# Fitting a minibinder to a helical surface of GMP synthase

The site on GMP synthase from Saprospirales posed a mixed chemical problem. Its helices and loops placed charged and hydroxyl-bearing side chains among prolines and aromatic rings, so a binder had to cover nonpolar surface without stranding polar groups away from water. All structures and binding effects described here were computed rather than measured.

Target sequence: MRIKVAILDLNDNTPNLGLGSIVEHVKAFPGNLEYKIFDVRHKHEVPGLDFDIYISSGGPGDPRVGDGIWDPAYYAWLDSVHKFNLGKQGEKKYVFFICHSFQLACIYFKFGELRLRNKKSFGTYPCYLTGNGLYEDNFKGLPNPMYIADFRSFEVIKDDYEVKSNTFPKVLAIEQINPIEPRQRAIMAVRFSPEMIGTQFHPEAYPEGMYDYFNQPDRRDSVIAEHGEERMNQMIRDLGHPNKITLTNSTILPNFLRQSTKCVKECRLKEAAGAV

Starting minibinder: MADVKFSDLSPDQRRWFLARYRSQAGFTASQLEELLERADAGDETVTDGLSPEQREAFDFIRFRLREIFGPPD

This is the structural model for those sequences.
Amino acid sequence: MRIKVAILDLNDNTPNLGLGSIVEHVKAFPGNLEYKIFDVRHKHEVPGLDFDIYISSGGPGDPRVGDGIWDPAYYAWLDSVHKFNLGKQGEKKYVFFICHSFQLACIYFKFGELRLRNKKSFGTYPCYLTGNGLYEDNFKGLPNPMYIADFRSFEVIKDDYEVKSNTFPKVLAIEQINPIEPRQRAIMAVRFSPEMIGTQFHPEAYPEGMYDYFNQPDRRDSVIAEHGEERMNQMIRDLGHPNKITLTNSTILPNFLRQSTKCVKECRLKEAAGAV
Amino acid sequence: MADVKFSDLSPDQRRWFLARYRSQAGFTASQLEELLERADAGDETVTDGLSPEQREAFDFIRFRLREIFGPPD
Repeated sequence: MRIKVAILDLNDNTPNLGLGSIVEHVKAFPGNLEYKIFDVRHKHEVPGLDFDIYISSGGPGDPRVGDGIWDPAYYAWLDSVHKFNLGKQGEKKYVFFICHSFQLACIYFKFGELRLRNKKSFGTYPCYLTGNGLYEDNFKGLPNPMYIADFRSFEVIKDDYEVKSNTFPKVLAIEQINPIEPRQRAIMAVRFSPEMIGTQFHPEAYPEGMYDYFNQPDRRDSVIAEHGEERMNQMIRDLGHPNKITLTNSTILPNFLRQSTKCVKECRLKEAAGAV
Repeated sequence: MADVKFSDLSPDQRRWFLARYRSQAGFTASQLEELLERADAGDETVTDGLSPEQREAFDFIRFRLREIFGPPD
């Protein structure tokens, strides 16, 4: 029986590089996965519980504001998966939340607070693993700091998180410190449950796609005007480094798919043996 | 682990891998693909024309290929 992946597309019917990269990760995975894309924001589609794995994409806008249709449907889907996983059956559903979806998950789990950043994040950054992050299987093989792609106007802040907690949600990664203007560091990754994990950053972002994004004529000029040529050169160097963005892209989502498919298969074997 | 070869990858897996590694090591996609296919075929001369930096990068790329697509355990 093929493992089924639902891809929740939150990009509001706009061309983007994130959805295509998620699809490529699923298609390249050696487990021969079956997948379906759900247009959450334009067509108001959400998957049912007939999938084993869910990957929920980034998207535009304020995570606290929806159209009154897609956002209740999204939360109803998330609630149904969460409640399914709390049930007595052995079968579990696995979820990865990216960027906008990570923020929606934080709202659903009442974890931290959303606020507008003073300055938007744009490009490549170091991102620091917590004690829990160092033991996170999806991050196995990444250095500390790991390098990530980050494009956002909002952040998740929490004053009282525990970096070594044994209870869920677990904070896995946090934003780099600003030594000139110290401020509360944003939460960058959370394991919400044994089955559900999310990142504020884009693990699906890859060097070639980001190069193409930066080098469009009007965009290159806009980036240099806003961030400076030195910052642009730094991002280009990070993209060219084999152990920065390339490593993160080829580690997190592949590890998520590997671990979740392994768990699905093991559960199916246990259920089949128990059903006799 | 020497079980998995680039030539064993599906078209989707090859595109995924080349898109992530081709420019990182100073190779074009065609160059990297040819080098990987030659190495898979047992060509012992595959690195003869590579600089020390290119050889190190090629060895790392082959290591990553086996790590990503090789047996899970």

Each candidate carried one or more replacements in the incumbent, the best binder up to that point.

## The binder's tail and first helix

Predicted affinity after G to Q at position 70 stood far above that of the starting design. In the binder's tail, G70 had made no steady contact, whereas Q70 and its neighbour P71 both formed backbone hydrogen bonds to target R258. Binder P72 also settled against target P30 and G31, although binder W16 lost contact with target P254. Because the new bonds used the backbone, the gain may have come from restraining a flexible glycine. Q70 was kept.

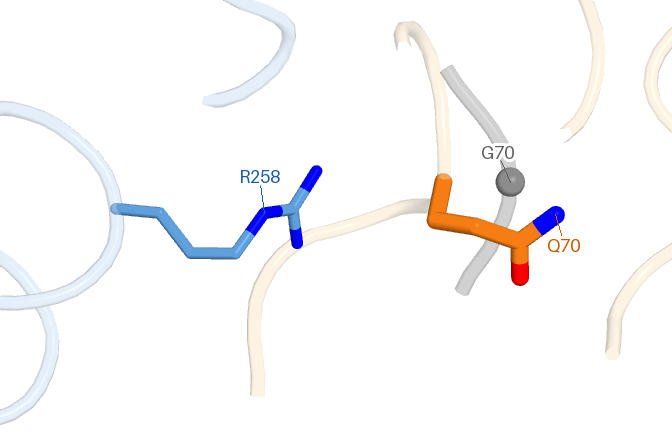
G to Q at position 70 is shown near target R258, with the old residue gray, the new one orange and the target blue. These views use one predicted model apiece and draw its polar contacts as dashes; some don't hold up in repeat predictions, and the text doesn't count them.

Adding Q to E at position 13 and Y to L at position 21 was predicted to make binding far weaker. In the first helix, binder Q13 had touched target A28 and hydrogen-bonded to its backbone, while binder Y21 had lain against target T246 and S250, bonding to the latter. The candidate could not be placed reliably, and the pair alone could not apportion blame.

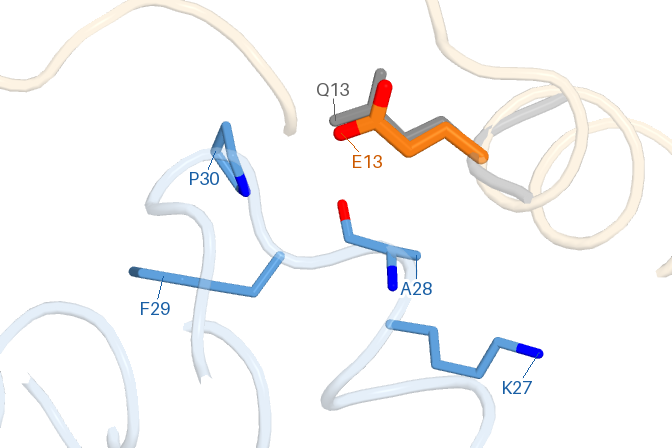
Q to E at position 13 is overlaid on the incumbent's pose near target K27, A28, F29 and P30.

For Q to E at position 13 alone, the computed change in binding was a large decrease, again without a dependable pose. Glutamine's amide can donate a hydrogen bond to a backbone carbonyl, and glutamate cannot, which probably broke the link to target A28. This replacement was enough to explain the previous loss, leaving the leucine's effect unknown.

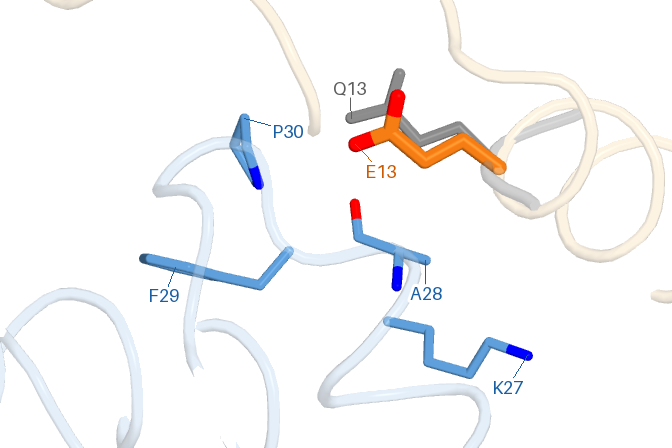
The lone Q to E replacement at position 13 is overlaid on the incumbent's pose beside target A28 and its neighbours.

## The first helix and the loop beyond it

When Q to A at position 24 was applied, modelled binding strengthened. This binder loop residue gave up a hydrogen bond to target T246 but still touched target P242. In the third helix, binder F60 gained contact with target N243, and binder R64 met target L247 and bonded to target T251. The smaller side chain may have let the surfaces settle together. A24 was carried forward.

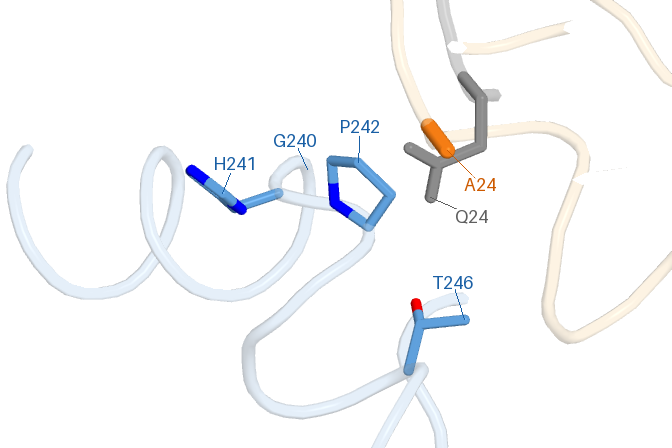
Q to A at position 24 is shown with target G240, H241, P242 and T246.

Binding was evaluated for Y to H at position 21, which neither clearly helped nor hurt in the prediction. Histidine stayed against target T246 but lost tyrosine's contacts with target S250, while binder F69 gained contact with target P30. The hydroxyl's hydrogen bond thus seemed dispensable when a ring remained. The incumbent retained Y21.

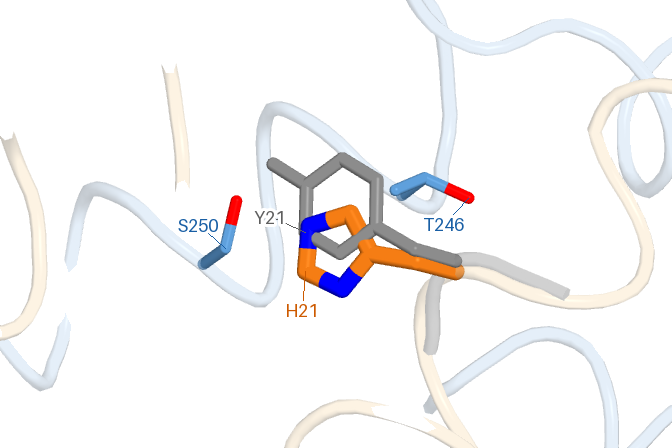
Y to H at position 21 is shown with target T246 and S250.

Introducing R to A at position 20 was expected to loosen binding greatly. From the first helix, arginine had hydrogen-bonded to target S21 and N249 and rested against target Y206. Alanine preserved only the backbone bond to target T246. The tail also lost its hold on target R258 and P30, and a new salt bridge from binder R15 to target E24 evidently could not compensate. Arginine's reach and hydrogen-bond donors probably both mattered.

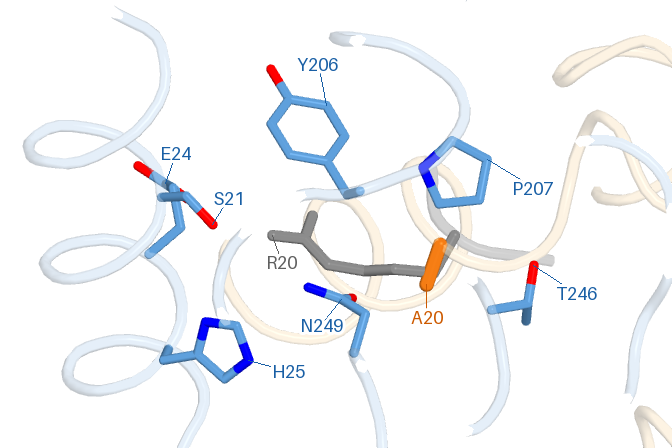
R to A at position 20 is shown with target residues including S21, Y206, T246 and N249.

Predicted affinity after R to K at position 20 and D to H at position 73 fell far below the incumbent's. No trustworthy pose emerged. Binder D73 had only grazed target K262 and K265, so suspicion fell on lysine, which keeps arginine's charge but lacks its flat, branched bonding group. The two effects were not separated, however.

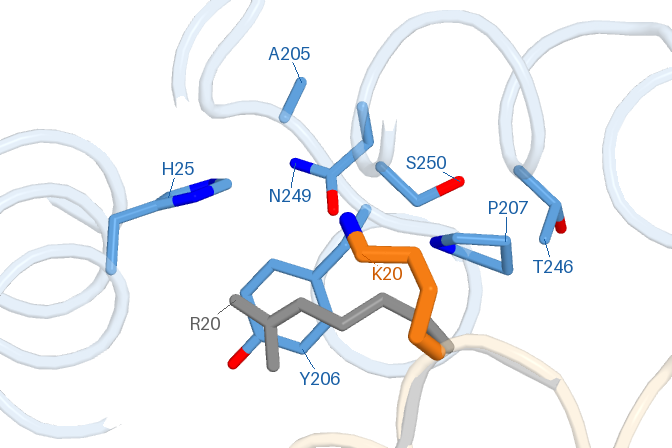
R to K at position 20 is overlaid on the incumbent's pose near target H25, Y206, T246 and N249.

For D to E at position 12, computed binding showed essentially no change. Aspartate had barely reached target K27 and A28 from the first helix. The longer glutamate formed a salt bridge with that lysine, and binder I68 gained a backbone bond to target R258. Exposed ion pairs often repay little more than the cost of displacing water, which may explain the tie. D12 stayed.

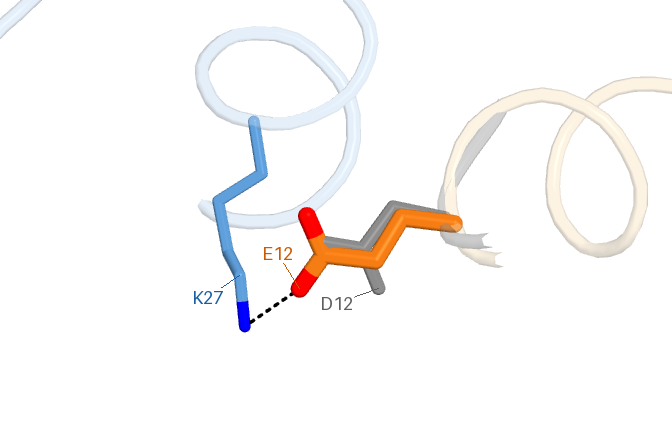
D to E at position 12 is shown with target K27.

When W to R at position 16 and R to F at position 20 were applied, predicted binding weakened sharply. Binder W16 had spread across target E24, H25, A28, S250 and P254. The candidate gave up both that broad ring and the side-chain hydrogen bonds of binder R20, and it found no convincing placement. Either loss might have been responsible.

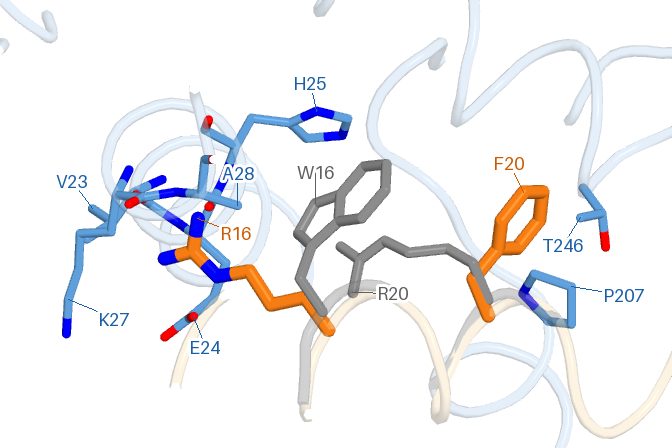
W to R at position 16 and R to F at position 20 are overlaid on the incumbent's pose near target E24, H25, A28, P207 and T246.

## The surface around target S250 and R258

Binding was evaluated for D to N at position 12 with P to D at position 72, which together hurt it badly in the model. Binder position 12 remained peripheral, but D72 lost proline's contact with target P30. Binder Q70 and P71 lost their backbone bonds to target R258, although binder E67 gained one. Exchanging a rigid, nonpolar residue for a charged one plausibly unsettled the tail, but neither replacement was tested alone.

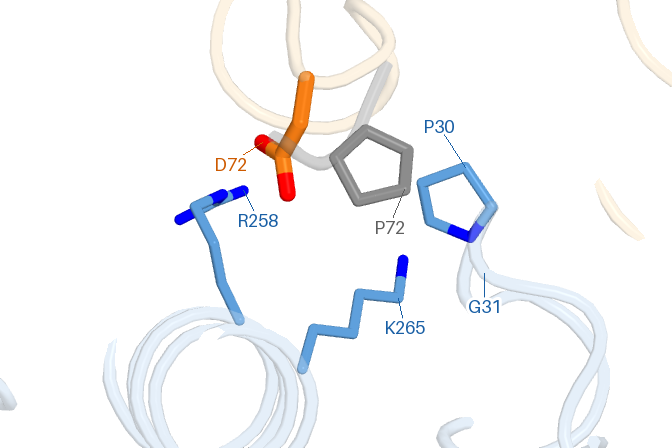
P to D at position 72 is shown with target P30, G31, R258 and K265.

Computed affinity after I to R at position 68 stood far below the incumbent's. Isoleucine, in the third helix, had only brushed the target, and arginine added a hydrogen bond to the backbone of target S250. Yet binder F60 came away from target P242 and N243, and binder R64 from target L247. The new bond seemed to come at the expense of packing along the helix.

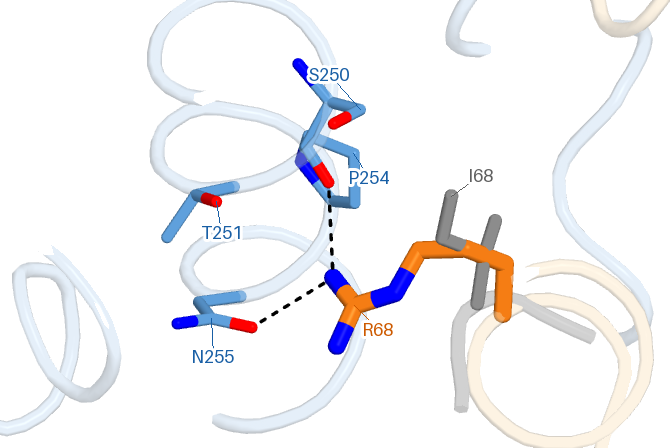
I to R at position 68 is shown with target S250, T251, P254 and N255.

Introducing Y to S at position 21 was predicted to make binding far weaker. No reliable pose remained to inspect. Since histidine had been tolerated, the likely requirement was a side chain large enough to cover target T246, which a hydroxyl on a short stalk could not supply.

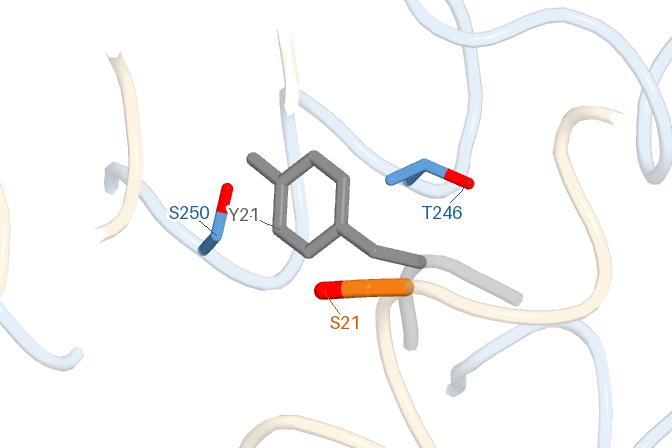
Y to S at position 21 is overlaid on the incumbent's pose beside target T246 and S250.

## The flanking patches and the third helix

For S to F at position 23 with P to I at position 72, the predicted change in binding was an increase. At the end of the binder's first helix, serine had touched only target Y211, while phenylalanine also covered target P207 and E208. In the tail, isoleucine kept target P30 and added target F29, R258 and K265. Binder A19 gained a backbone-to-backbone bond with target E208, and binder R20 met target P207. Broader nonpolar packing probably helped, though neither replacement could claim sole credit. Both were kept.

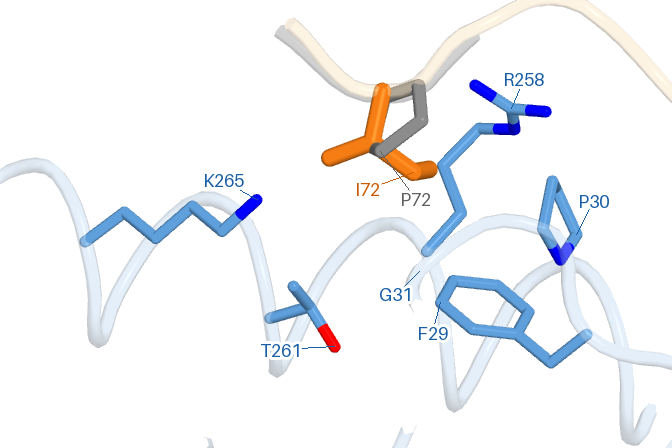
P to I at position 72 is shown with target residues including F29, P30, R258 and K265.

When E to K at position 67 was applied, modelled binding persisted about unchanged. Both side chains barely reached target R258 from the third helix, suggesting that this position was too peripheral for its charge to matter. E67 stayed.

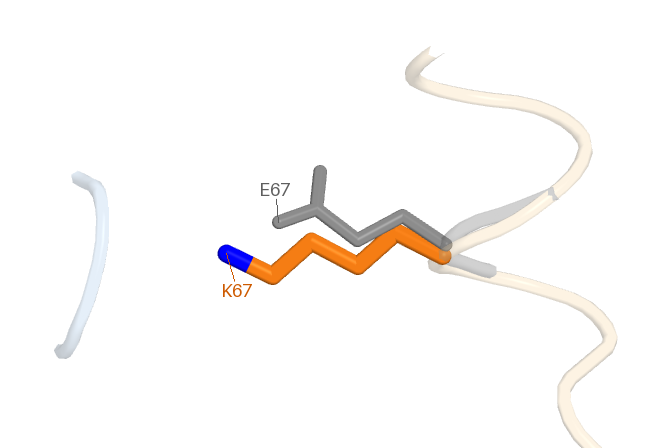
E to K at position 67 is shown with no target residue close enough to draw.

Binding was evaluated for F to Y at position 23, which made little predicted difference. Both rings covered target P207, E208 and Y211, so the hydroxyl apparently added nothing useful. F23 remained.

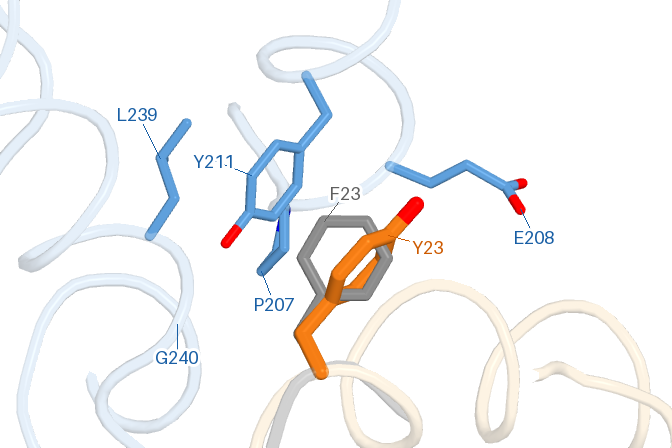
F to Y at position 23 is shown with target P207, E208, Y211, L239 and G240.

Adding F to S at position 60 and F to W at position 69 was expected to weaken binding greatly. Binder F60 had rested on target P242, while binder F69 had only skimmed target A28, P30 and R258. Lost packing or crowding by tryptophan were both possible, but without a credible pose the cause stayed unresolved.

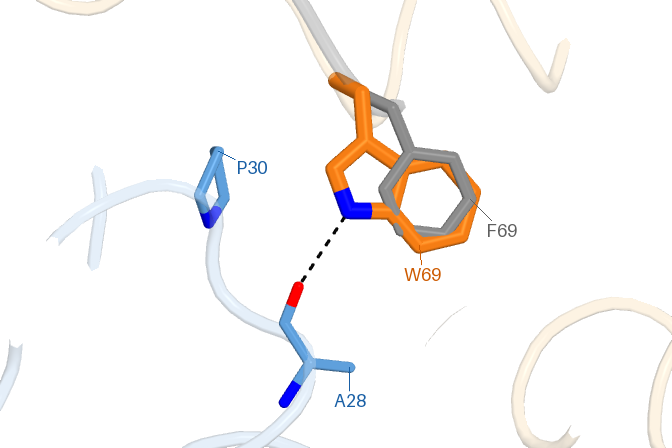
F to W at position 69 is overlaid on the incumbent's pose near target A28 and P30.

## The whole interface

The best design combined G to Q at position 70, Q to A at position 24, S to F at position 23 and P to I at position 72. Its interface was modelled with confidence, and its predicted binding was far better than the starting design's.

Final minibinder: MADVKFSDLSPDQRRWFLARYRFAAGFTASQLEELLERADAGDETVTDGLSPEQREAFDFIRFRLREIFQPID

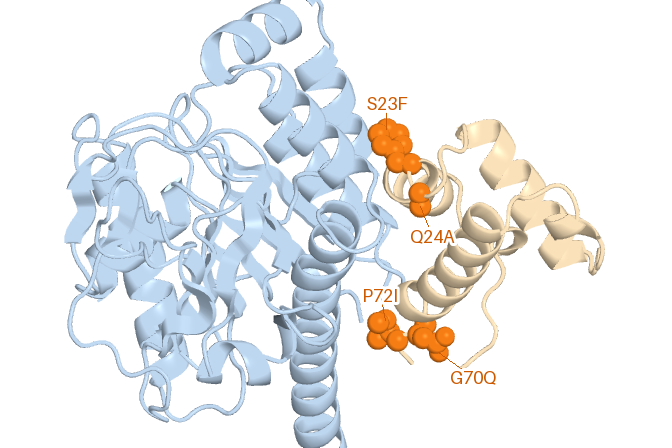
The final complex shows the target in pale blue and the binder in pale orange, with side chains that differ from the start as orange spheres.

Along the binder's first helix, the predictions favored an amide at position 13 for the backbone of target A28, arginine at 20 for target Y206 and N249, and a ring at 21 over target T246. Tryptophan at 16 supplied broad packing, though it was never replaced alone. Around this core, they favored a small residue at 24, glutamine over glycine at 70, and the pairing of an aromatic ring at 23 with isoleucine at 72.

They disfavored an acid at binder position 13, truncation at 20 or 21, and arginine at 68, as well as the paired changes that put aspartate at 72 or replaced both F60 and F69. Overall, they favored keeping the central polar anchors and extending the packing around them, while an extra salt bridge or hydrogen bond did not by itself ensure a gain.